The target is a 5'-nucleotidase from Thermoprotei, possibly a single domain of it.

Target sequence: MPVEIKDLNKFLEIASRAVECRVVRKDDGGKIKARTRRYLYTYVVSKENFDEILEKIKEVCKNLIEIGAEK

Starting antibody Fv, with heavy chain (HC) and light chain (LC) each numbered sequentially: VH: EVQLVESGAEVKKPGASVKVSCKASGYTFTVSYMHWVRQAPGQRLEWMGWISARSGTTKYSQKFQDRVTITRDTSASTAYMELSSLRSEDTAIYYCAREGYEERGNYIIYNNAALDYWGQGTLVTVSS VL: QSALTQPASVSGSPGQSITISCTGTSSDGGRLLFVSWFQQHPGKAPKLMLYDVSKRPSGVSSRFSGSKSGNTASLTISGLQAEDEADYYCSSRAIGIGWVFGGGTKLTVL

Modelled complex:
Amino acid sequence: MPVEIKDLNKFLEIASRAVECRVVRKDDGGKIKARTRRYLYTYVVSKENFDEILEKIKEVCKNLIEIGAEK
Amino acid sequence: EVQLVESGAEVKKPGASVKVSCKASGYTFTVSYMHWVRQAPGQRLEWMGWISARSGTTKYSQKFQDRVTITRDTSASTAYMELSSLRSEDTAIYYCAREGYEERGNYIIYNNAALDYWGQGTLVTVSS
Amino acid sequence: QSALTQPASVSGSPGQSITISCTGTSSDGGRLLFVSWFQQHPGKAPKLMLYDVSKRPSGVSSRFSGSKSGNTASLTISGLQAEDEADYYCSSRAIGIGWVFGGGTKLTVL
Repeated sequence: MPVEIKDLNKFLEIASRAVECRVVRKDDGGKIKARTRRYLYTYVVSKENFDEILEKIKEVCKNLIEIGAEK
Repeated sequence: EVQLVESGAEVKKPGASVKVSCKASGYTFTVSYMHWVRQAPGQRLEWMGWISARSGTTKYSQKFQDRVTITRDTSASTAYMELSSLRSEDTAIYYCAREGYEERGNYIIYNNAALDYWGQGTLVTVSS
Repeated sequence: QSALTQPASVSGSPGQSITISCTGTSSDGGRLLFVSWFQQHPGKAPKLMLYDVSKRPSGVSSRFSGSKSGNTASLTISGLQAEDEADYYCSSRAIGIGWVFGGGTKLTVL
């Protein structure tokens, strides 16, 4: 069951121990998802902040992927 | 093969600006981030900033944020770095470098390969 | 701003193994999670030798290996050869700062 986390620092801690993280891009921003053994955590990102937040996720999540990435 | 080709060496006077280009080929330009790194003679590598080729969003090192502007032209697969108010200590080789990623089928793997391909470097000399 | 600390120089003889260290010295010390290593010969651009601590890009010799323990990452070059003589830099992301490089290590092959 998905769990939305609104606090970035809390989400970064979760992402640091996640098995896998996923990038979901949308026209107006997107989501970063962090899969742990029990839960799928979601952080909603605005378009303006997307690249900065993604950079922070890259610093902590070992298995970060994007499916069907736009080229 | 991935290639990053930078513009030629430049000689500038103090107070001027310089704009270095970095033309990318051999990969989908918009998938990755482009970084700029400089190296003064005999000195360490120094990170200046990055640009998202997709969105044009930038992040600058605190040291350079007041003087550096990084841009890109997606139709030309080219990134640019402009440094203004040049001083003699800005004499350095300026590199562009691609942030690495892997493709596996329809997946993009953000593998933190850091800076996997580099341009040849552009020497900028600032002298009176 | 924090830096990554490397020895200024290291030397070895052909055939030996040498190790170059890279230690986080402040806010990025406990976050050497994704360390990269670069080799730079005089007059050339840096070349990526290792990423994600220990992964080798295609075309990099298995003589180059990496490890990490606590706040210190290590690059080990086995079977040292004359062409290994170069400057070596470690690099890591630093949260809130961007990217940081170590000061570099000159490897001399005697």

All structures and binding outcomes here are computational predictions, and none has been measured.

The mutant HC E99K/I109F with LC G98N is computed to be strongly unfavorable against the starting design. No reliable bound arrangement emerges for it. In the starting design, HC E99 in CDR-H3 forms a salt bridge with target K58, HC I109 rests against target I65, and LC G98 makes no lasting contact. A lysine facing K58 would turn attraction into repulsion, a plausible cause, though the three changes cannot be separated.

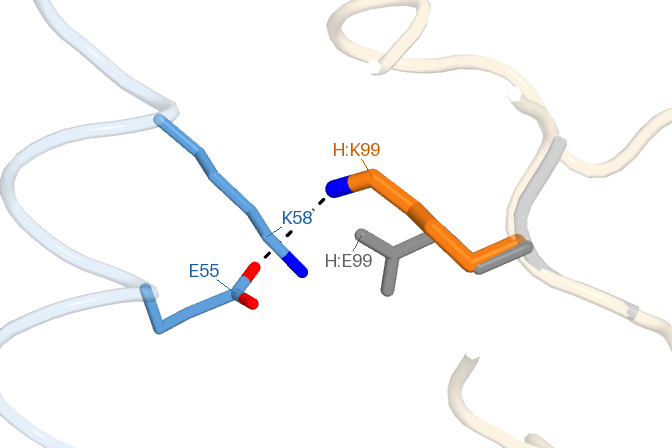
HC E99K beside target E55 and K58, with the old side chain in gray, the new one in orange and target residues in blue. Dashes in these pictures mark polar contacts in a single prediction; a bond that most other predictions lack is treated as absent in the text.

HC S52T leaves computed binding about level, so the starting design remains the running best. The serine in CDR-H2 hydrogen-bonds to target D51, whereas the threonine makes no lasting contact, and HC Y33 also lets go of D51. HC S55 and T57 still bond to that aspartate, which may cushion the loss.

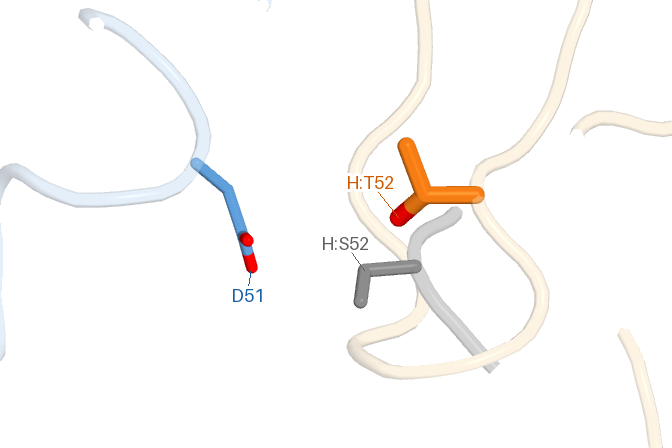
HC S52T and target D51.

The predicted effect of HC Y107R is neutral, and it is not kept. The CDR-H3 tyrosine lies against I65 and I67 on a target strand. The arginine gives up that hydrophobic contact and sits near the like charge of target R22, so the aromatic ring appears dispensable.

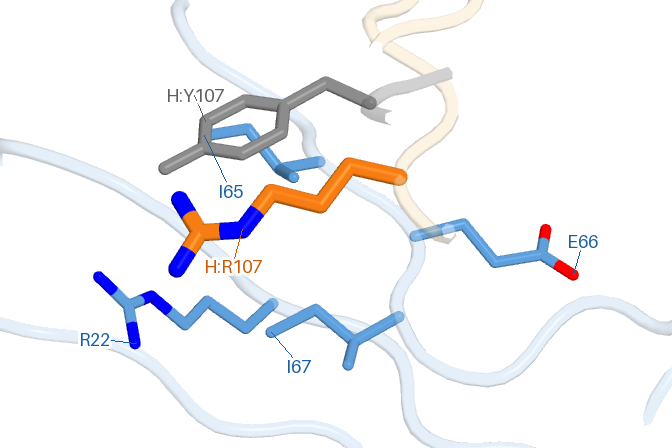
HC Y107R with target R22, I65, E66 and I67.

HC E103Q/Y107R/N111Y ranks higher and becomes the running best. Within CDR-H3, Q103 gives up the glutamate's salt bridge to target K71, R107 only grazes target I65 and E66, and position 111 has no lasting contact as either residue. The new contacts arise nearby: HC N106 settles against target G68 and adds a backbone hydrogen bond with target A69, while HC I108 leans on target E66. The loop may fit the target strand better as a whole. Y107R was neutral alone, which suggests that one or both of the other changes are needed.

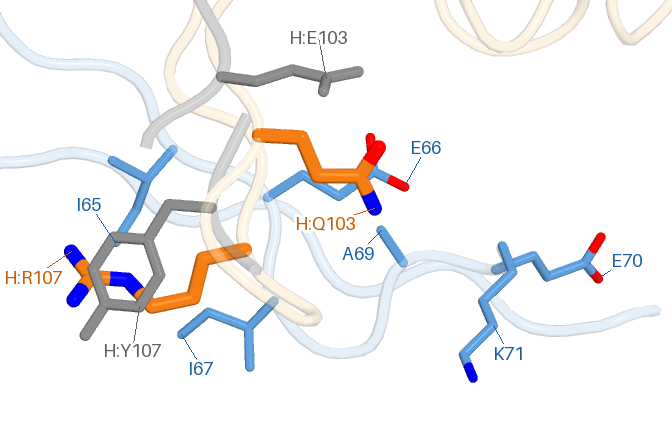
HC Y107R and E103Q near target I65, E66, I67, A69, E70 and K71.

With HC I108K/N112Y and LC R31Y, computed binding goes down, and the changes are dropped. HC I108 pairs its backbone with target E66 and fits against E66 and A69; the lysine only brushes E66, despite their opposite charges. HC Y112 loses the asparagine's hydrogen bond to the target C61 backbone, and LC Y31 loses a faint contact with target V60. The binder shifts, and HC N106 releases target G68 and A69, with HC R107 taking over at G68. Disturbed backbone pairing is a likely cost.

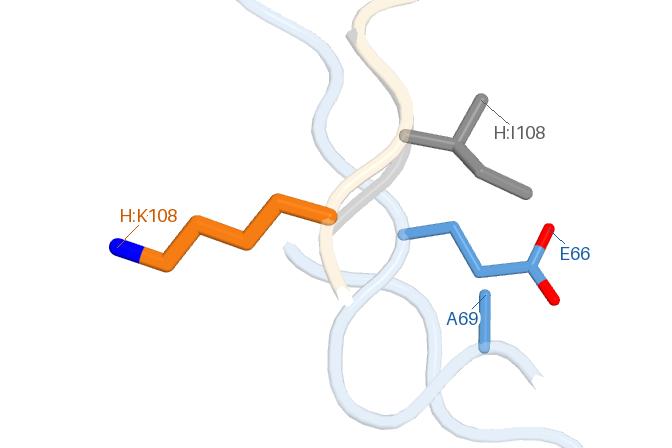
HC I108K with target E66 and A69.

LC L33R/I95K is computed to be favorable and is carried forward as the running best. In CDR-L1, L33 has no lasting contact at this stage, but the arginine lies along target V60 and hydrogen-bonds to the backbones of target S16 and V60. Both sit at helix ends, where free carbonyls suit a long, positive donor. In CDR-L3, K95 keeps only a trace of the isoleucine's contact with target E59. The contacts point to R33 as the contributor, but neither change is tried alone.

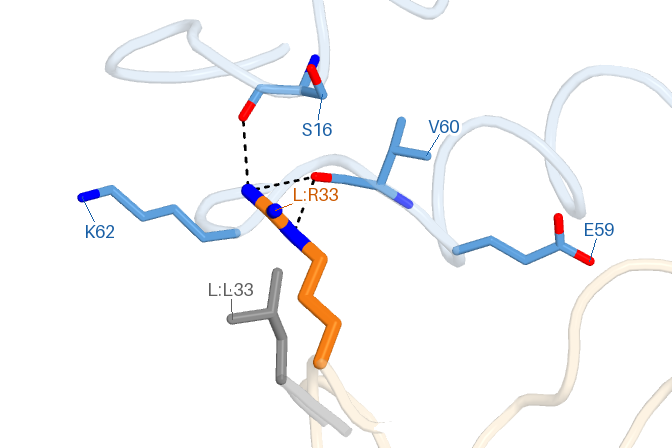
LC L33R with target S16, E59, V60 and K62.

HC E99R/I108V with LC F34Y ranks far lower, leaving the running best in place. The prediction finds no dependable way for it to dock. The changes affect the HC E99 salt bridge to target K58, the HC I108 contacts with target E66 and A69, and the LC F34 ring lying across target E59 to K62. As with E99K, a positive residue replaces the partner of K58, so repulsion is again a suspect.

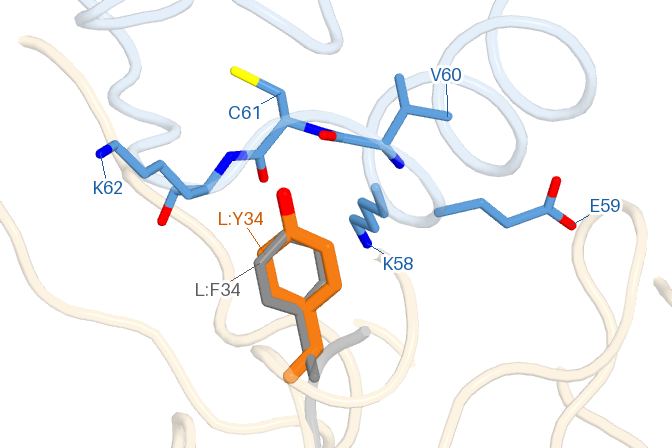
LC F34Y, overlaid on the earlier design's pose, with target K58, E59, V60, C61 and K62.

For LC F34Y alone, the predicted effect is negative, and phenylalanine stays. The tyrosine adds hydrogen bonds to the backbone of target V60, C61 and K62 but loses the close contact with target E59. A hydroxyl must shed water and find room, and here its new bonds apparently do not repay that cost.

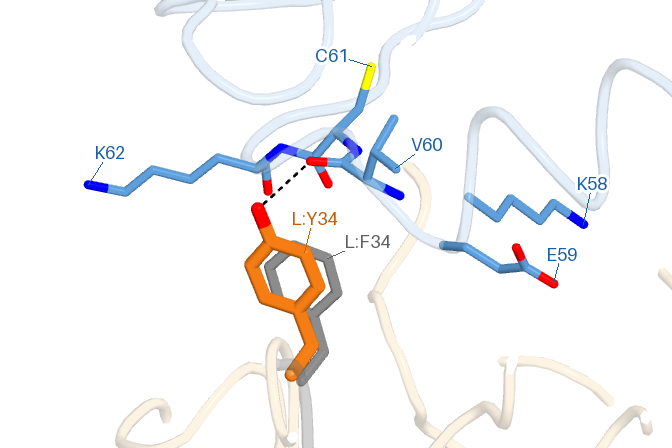
LC F34Y against target K58 through K62.

Computed binding goes down sharply with LC F34I/G98N, which is set aside. Where the phenylalanine covers target E59 to K62, the shorter, branched isoleucine only skims K58 and E59. LC N98 loses the glycine's faint contact with target E55, and LC R33 loses its bond to target S16. Losing the broad, flat ring probably matters, though replacing the glycine may also contribute.

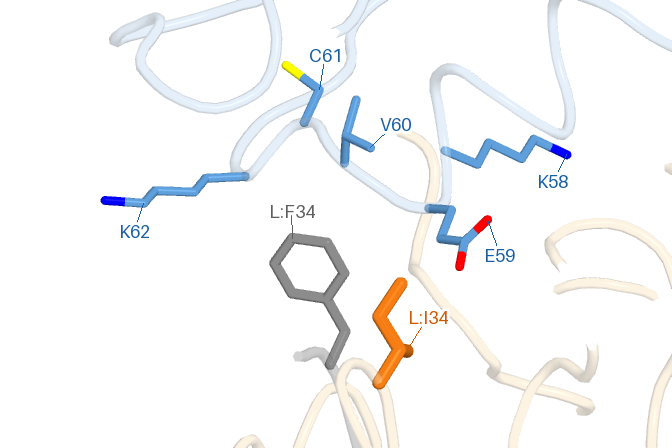
LC F34I against target K58 through K62.

HC I108V ranks about the same as the running best and is not adopted. Valine loses the side-chain contacts with target E66 and A69 but keeps the backbone hydrogen bond to E66, which seems to be the important part. With I108V neutral and F34Y a smaller setback, the collapse of their combination with E99R points more firmly to HC position 99.

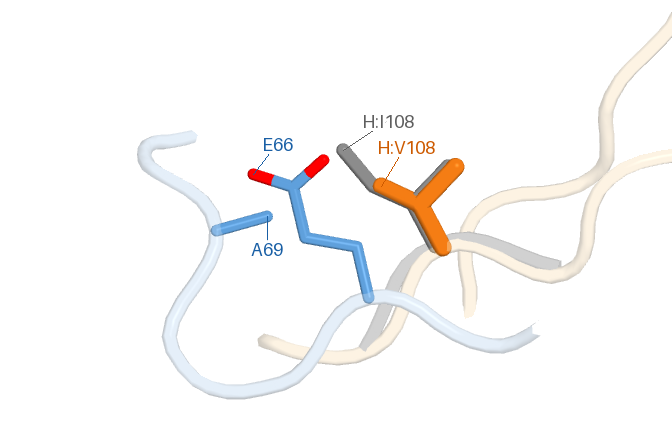
HC I108V with target E66 and A69.

HC W50N/N112D is computed to be highly unfavorable and is discarded. The CDR-H2 tryptophan both covers target E55 and hydrogen-bonds to it, while the small asparagine hardly reaches it. HC D112 has no side-chain donor to keep the asparagine's bond to the target C61 backbone, and it makes only glancing contact with target K58. HC Y33 also loses its hold on target D51 and L54. Either change could account for much of the drop.

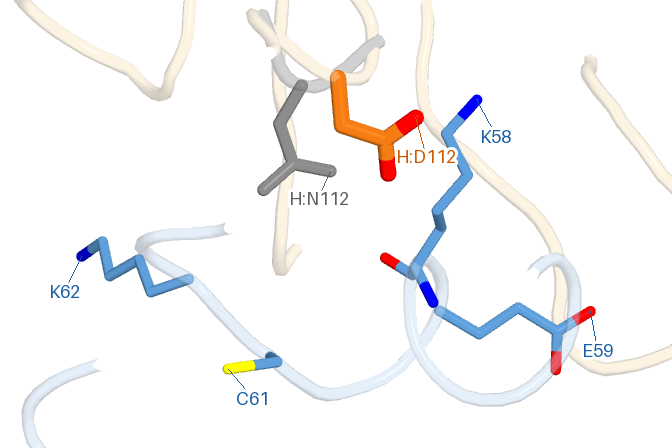
HC N112D with target K58, E59, C61 and K62.

LC G98R ranks lower, so glycine is retained in CDR-L3. The glycine just reaches target E55, and the arginine just reaches target E59 without forming a salt bridge. LC I97 gains contact with target E52 and E55, and HC Y33 moves from target L54 to E55. These contacts do not clearly explain the loss. Since both mutants carrying G98N also fared poorly, the loop may need glycine's small size or flexibility.

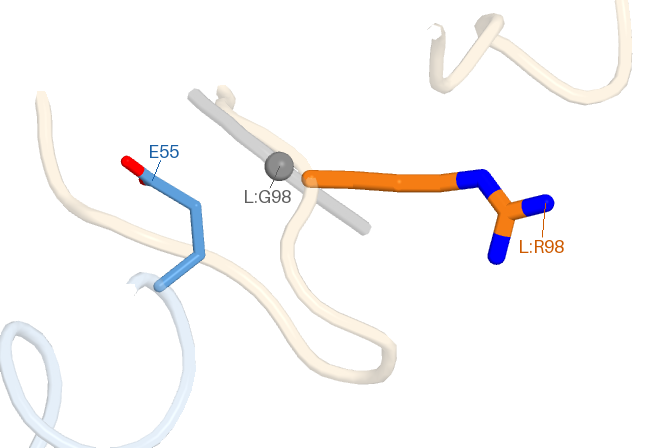
LC G98R and target E55.

The predicted effect of HC Y101Q is positive, making it the new running best. Neither side chain at this CDR-H3 position has a lasting contact with the target, so the benefit is presumably indirect. HC Y33 and W50 close against target D51, and HC E99 lies more snugly against target K58. HC N112 now bonds to the backbone of target K62 instead of C61. Removing the bulky ring may let the surrounding loops settle.

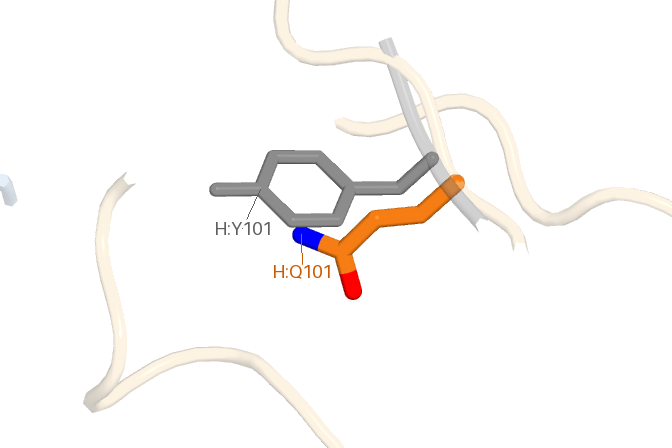
HC Y101Q, with no target residue close enough to be drawn.

HC N112V with LC I97A is computed to be unfavorable and is not kept. Valine trades the asparagine's hydrogen bond to the target K62 backbone for nonpolar contact with target K58 and L64. LC A97 gains a backbone hydrogen bond to target E59 that the isoleucine lacked. Elsewhere, HC K59 gains a salt bridge to target E52, but the LC D52 bridge to target K62 and the HC W50 bond to target E55 disappear. The weaker hold on K62 may outweigh the gains.

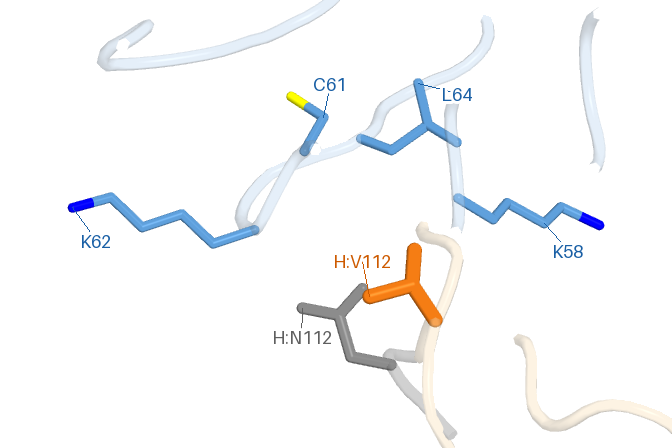
HC N112V with target K58, C61, K62 and L64.

Computed binding is essentially unchanged by HC I108L, and the running best stands. Like valine, leucine keeps the backbone hydrogen bond with target E66 while losing the side-chain contacts with E66 and A69. The exact shape of the aliphatic group appears to matter little as long as the backbones pair.

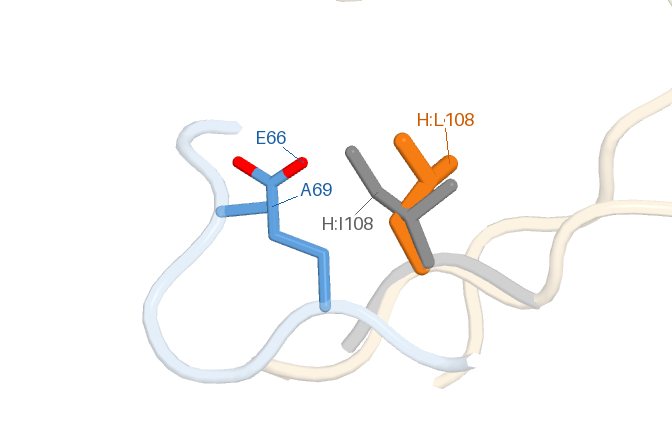
HC I108L with target E66 and A69.

HC S52T, made this time on the current running best, ranks lower and is dropped. The threonine again loses the serine's hydrogen bond to target D51, and HC Y33 loses its contacts with target D51 and L54. The extra methyl group may crowd this cluster. Similar losses were tolerated in the starting design, so their cost seems to depend on the rest of the interface.

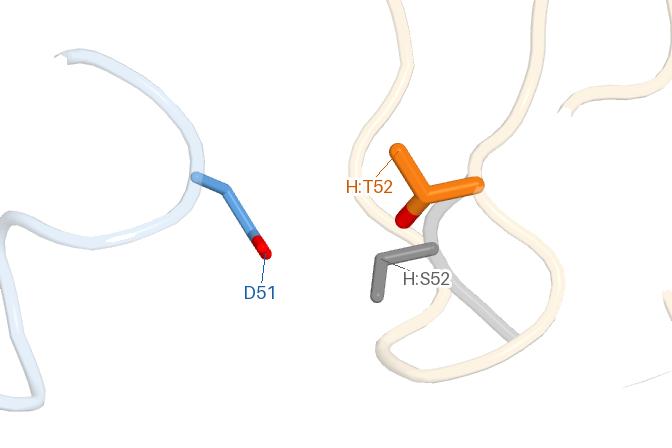
HC S52T next to target D51.

For HC R104I/N112V with LC F34Y, the predicted effect is strongly negative. HC position 104 has no lasting contact before or after. HC V112 again gives up the bond to target K62 and rests against target K58, while LC Y34 bonds to the backbone of target V60 and C61 but no longer lies flush against them. HC W50 loses its bond to target E55, LC R33 its bond to target S16, and LC R93 its close contact with target E59. Two changes around the same target loop may compound each other, although R104I cannot be ruled out.

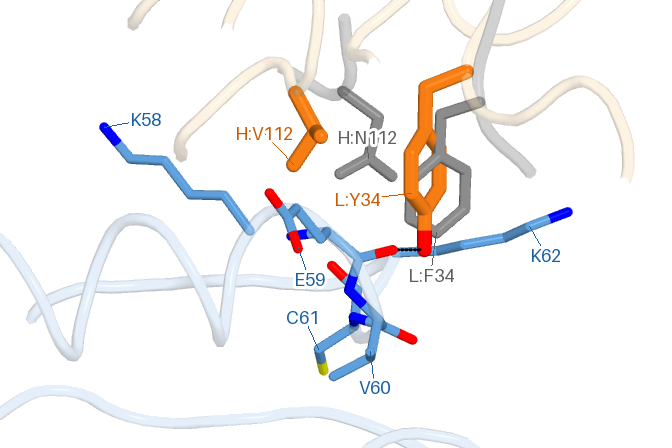
LC F34Y and HC N112V with target K58 through K62.

The best design overall carries HC Y101Q/E103Q/Y107R/N111Y and LC L33R/I95K. It ranks far higher than the starting design, and its interface is predicted with confidence.

Final sequences: VH: EVQLVESGAEVKKPGASVKVSCKASGYTFTVSYMHWVRQAPGQRLEWMGWISARSGTTKYSQKFQDRVTITRDTSASTAYMELSSLRSEDTAIYYCAREGQEQRGNRIIYYNAALDYWGQGTLVTVSS VL: QSALTQPASVSGSPGQSITISCTGTSSDGGRLRFVSWFQQHPGKAPKLMLYDVSKRPSGVSSRFSGSKSGNTASLTISGLQAEDEADYYCSSRAKGIGWVFGGGTKLTVL

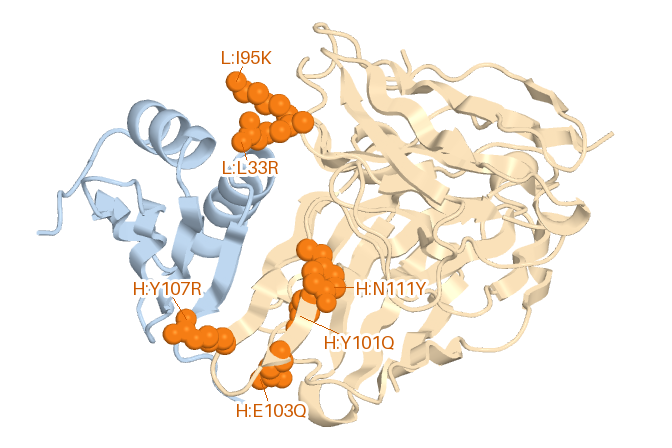
The final complex, with the target in pale blue, the binder in pale orange and the side chains that differ from the start as orange spheres.

The predictions favor a binder that engages the target's helix, the strand that follows it and the loop between them. On the helix, target D51 takes hydroxyl donors from HC Y33, S52, S55 and T57, with serine preferred to threonine at 52. Target E55 is met by the large aromatic donor HC W50 and the positive LC R93, and target K58 by an acid at HC 99.

Around target E59 to K62, the predictions favor a plain phenyl ring at LC 34, a donor to the backbone such as HC N112, and the acidic LC D52 opposite K62. LC R33, which arrived together with I95K, reaches the target backbone at S16 and V60. From target L64 to A69, recognition relies largely on backbone pairing with HC N106, I108 and Y110, and isoleucine, valine or leucine all serve at HC 108. Away from direct contact, glutamine is favored over tyrosine at HC 101.

The changes to avoid are a hydroxyl on the LC 34 ring, arginine in place of LC G98 and threonine at HC 52. Positive charge at HC 99 and replacements of HC W50 or N112 also look costly, though they were seen only alongside other changes.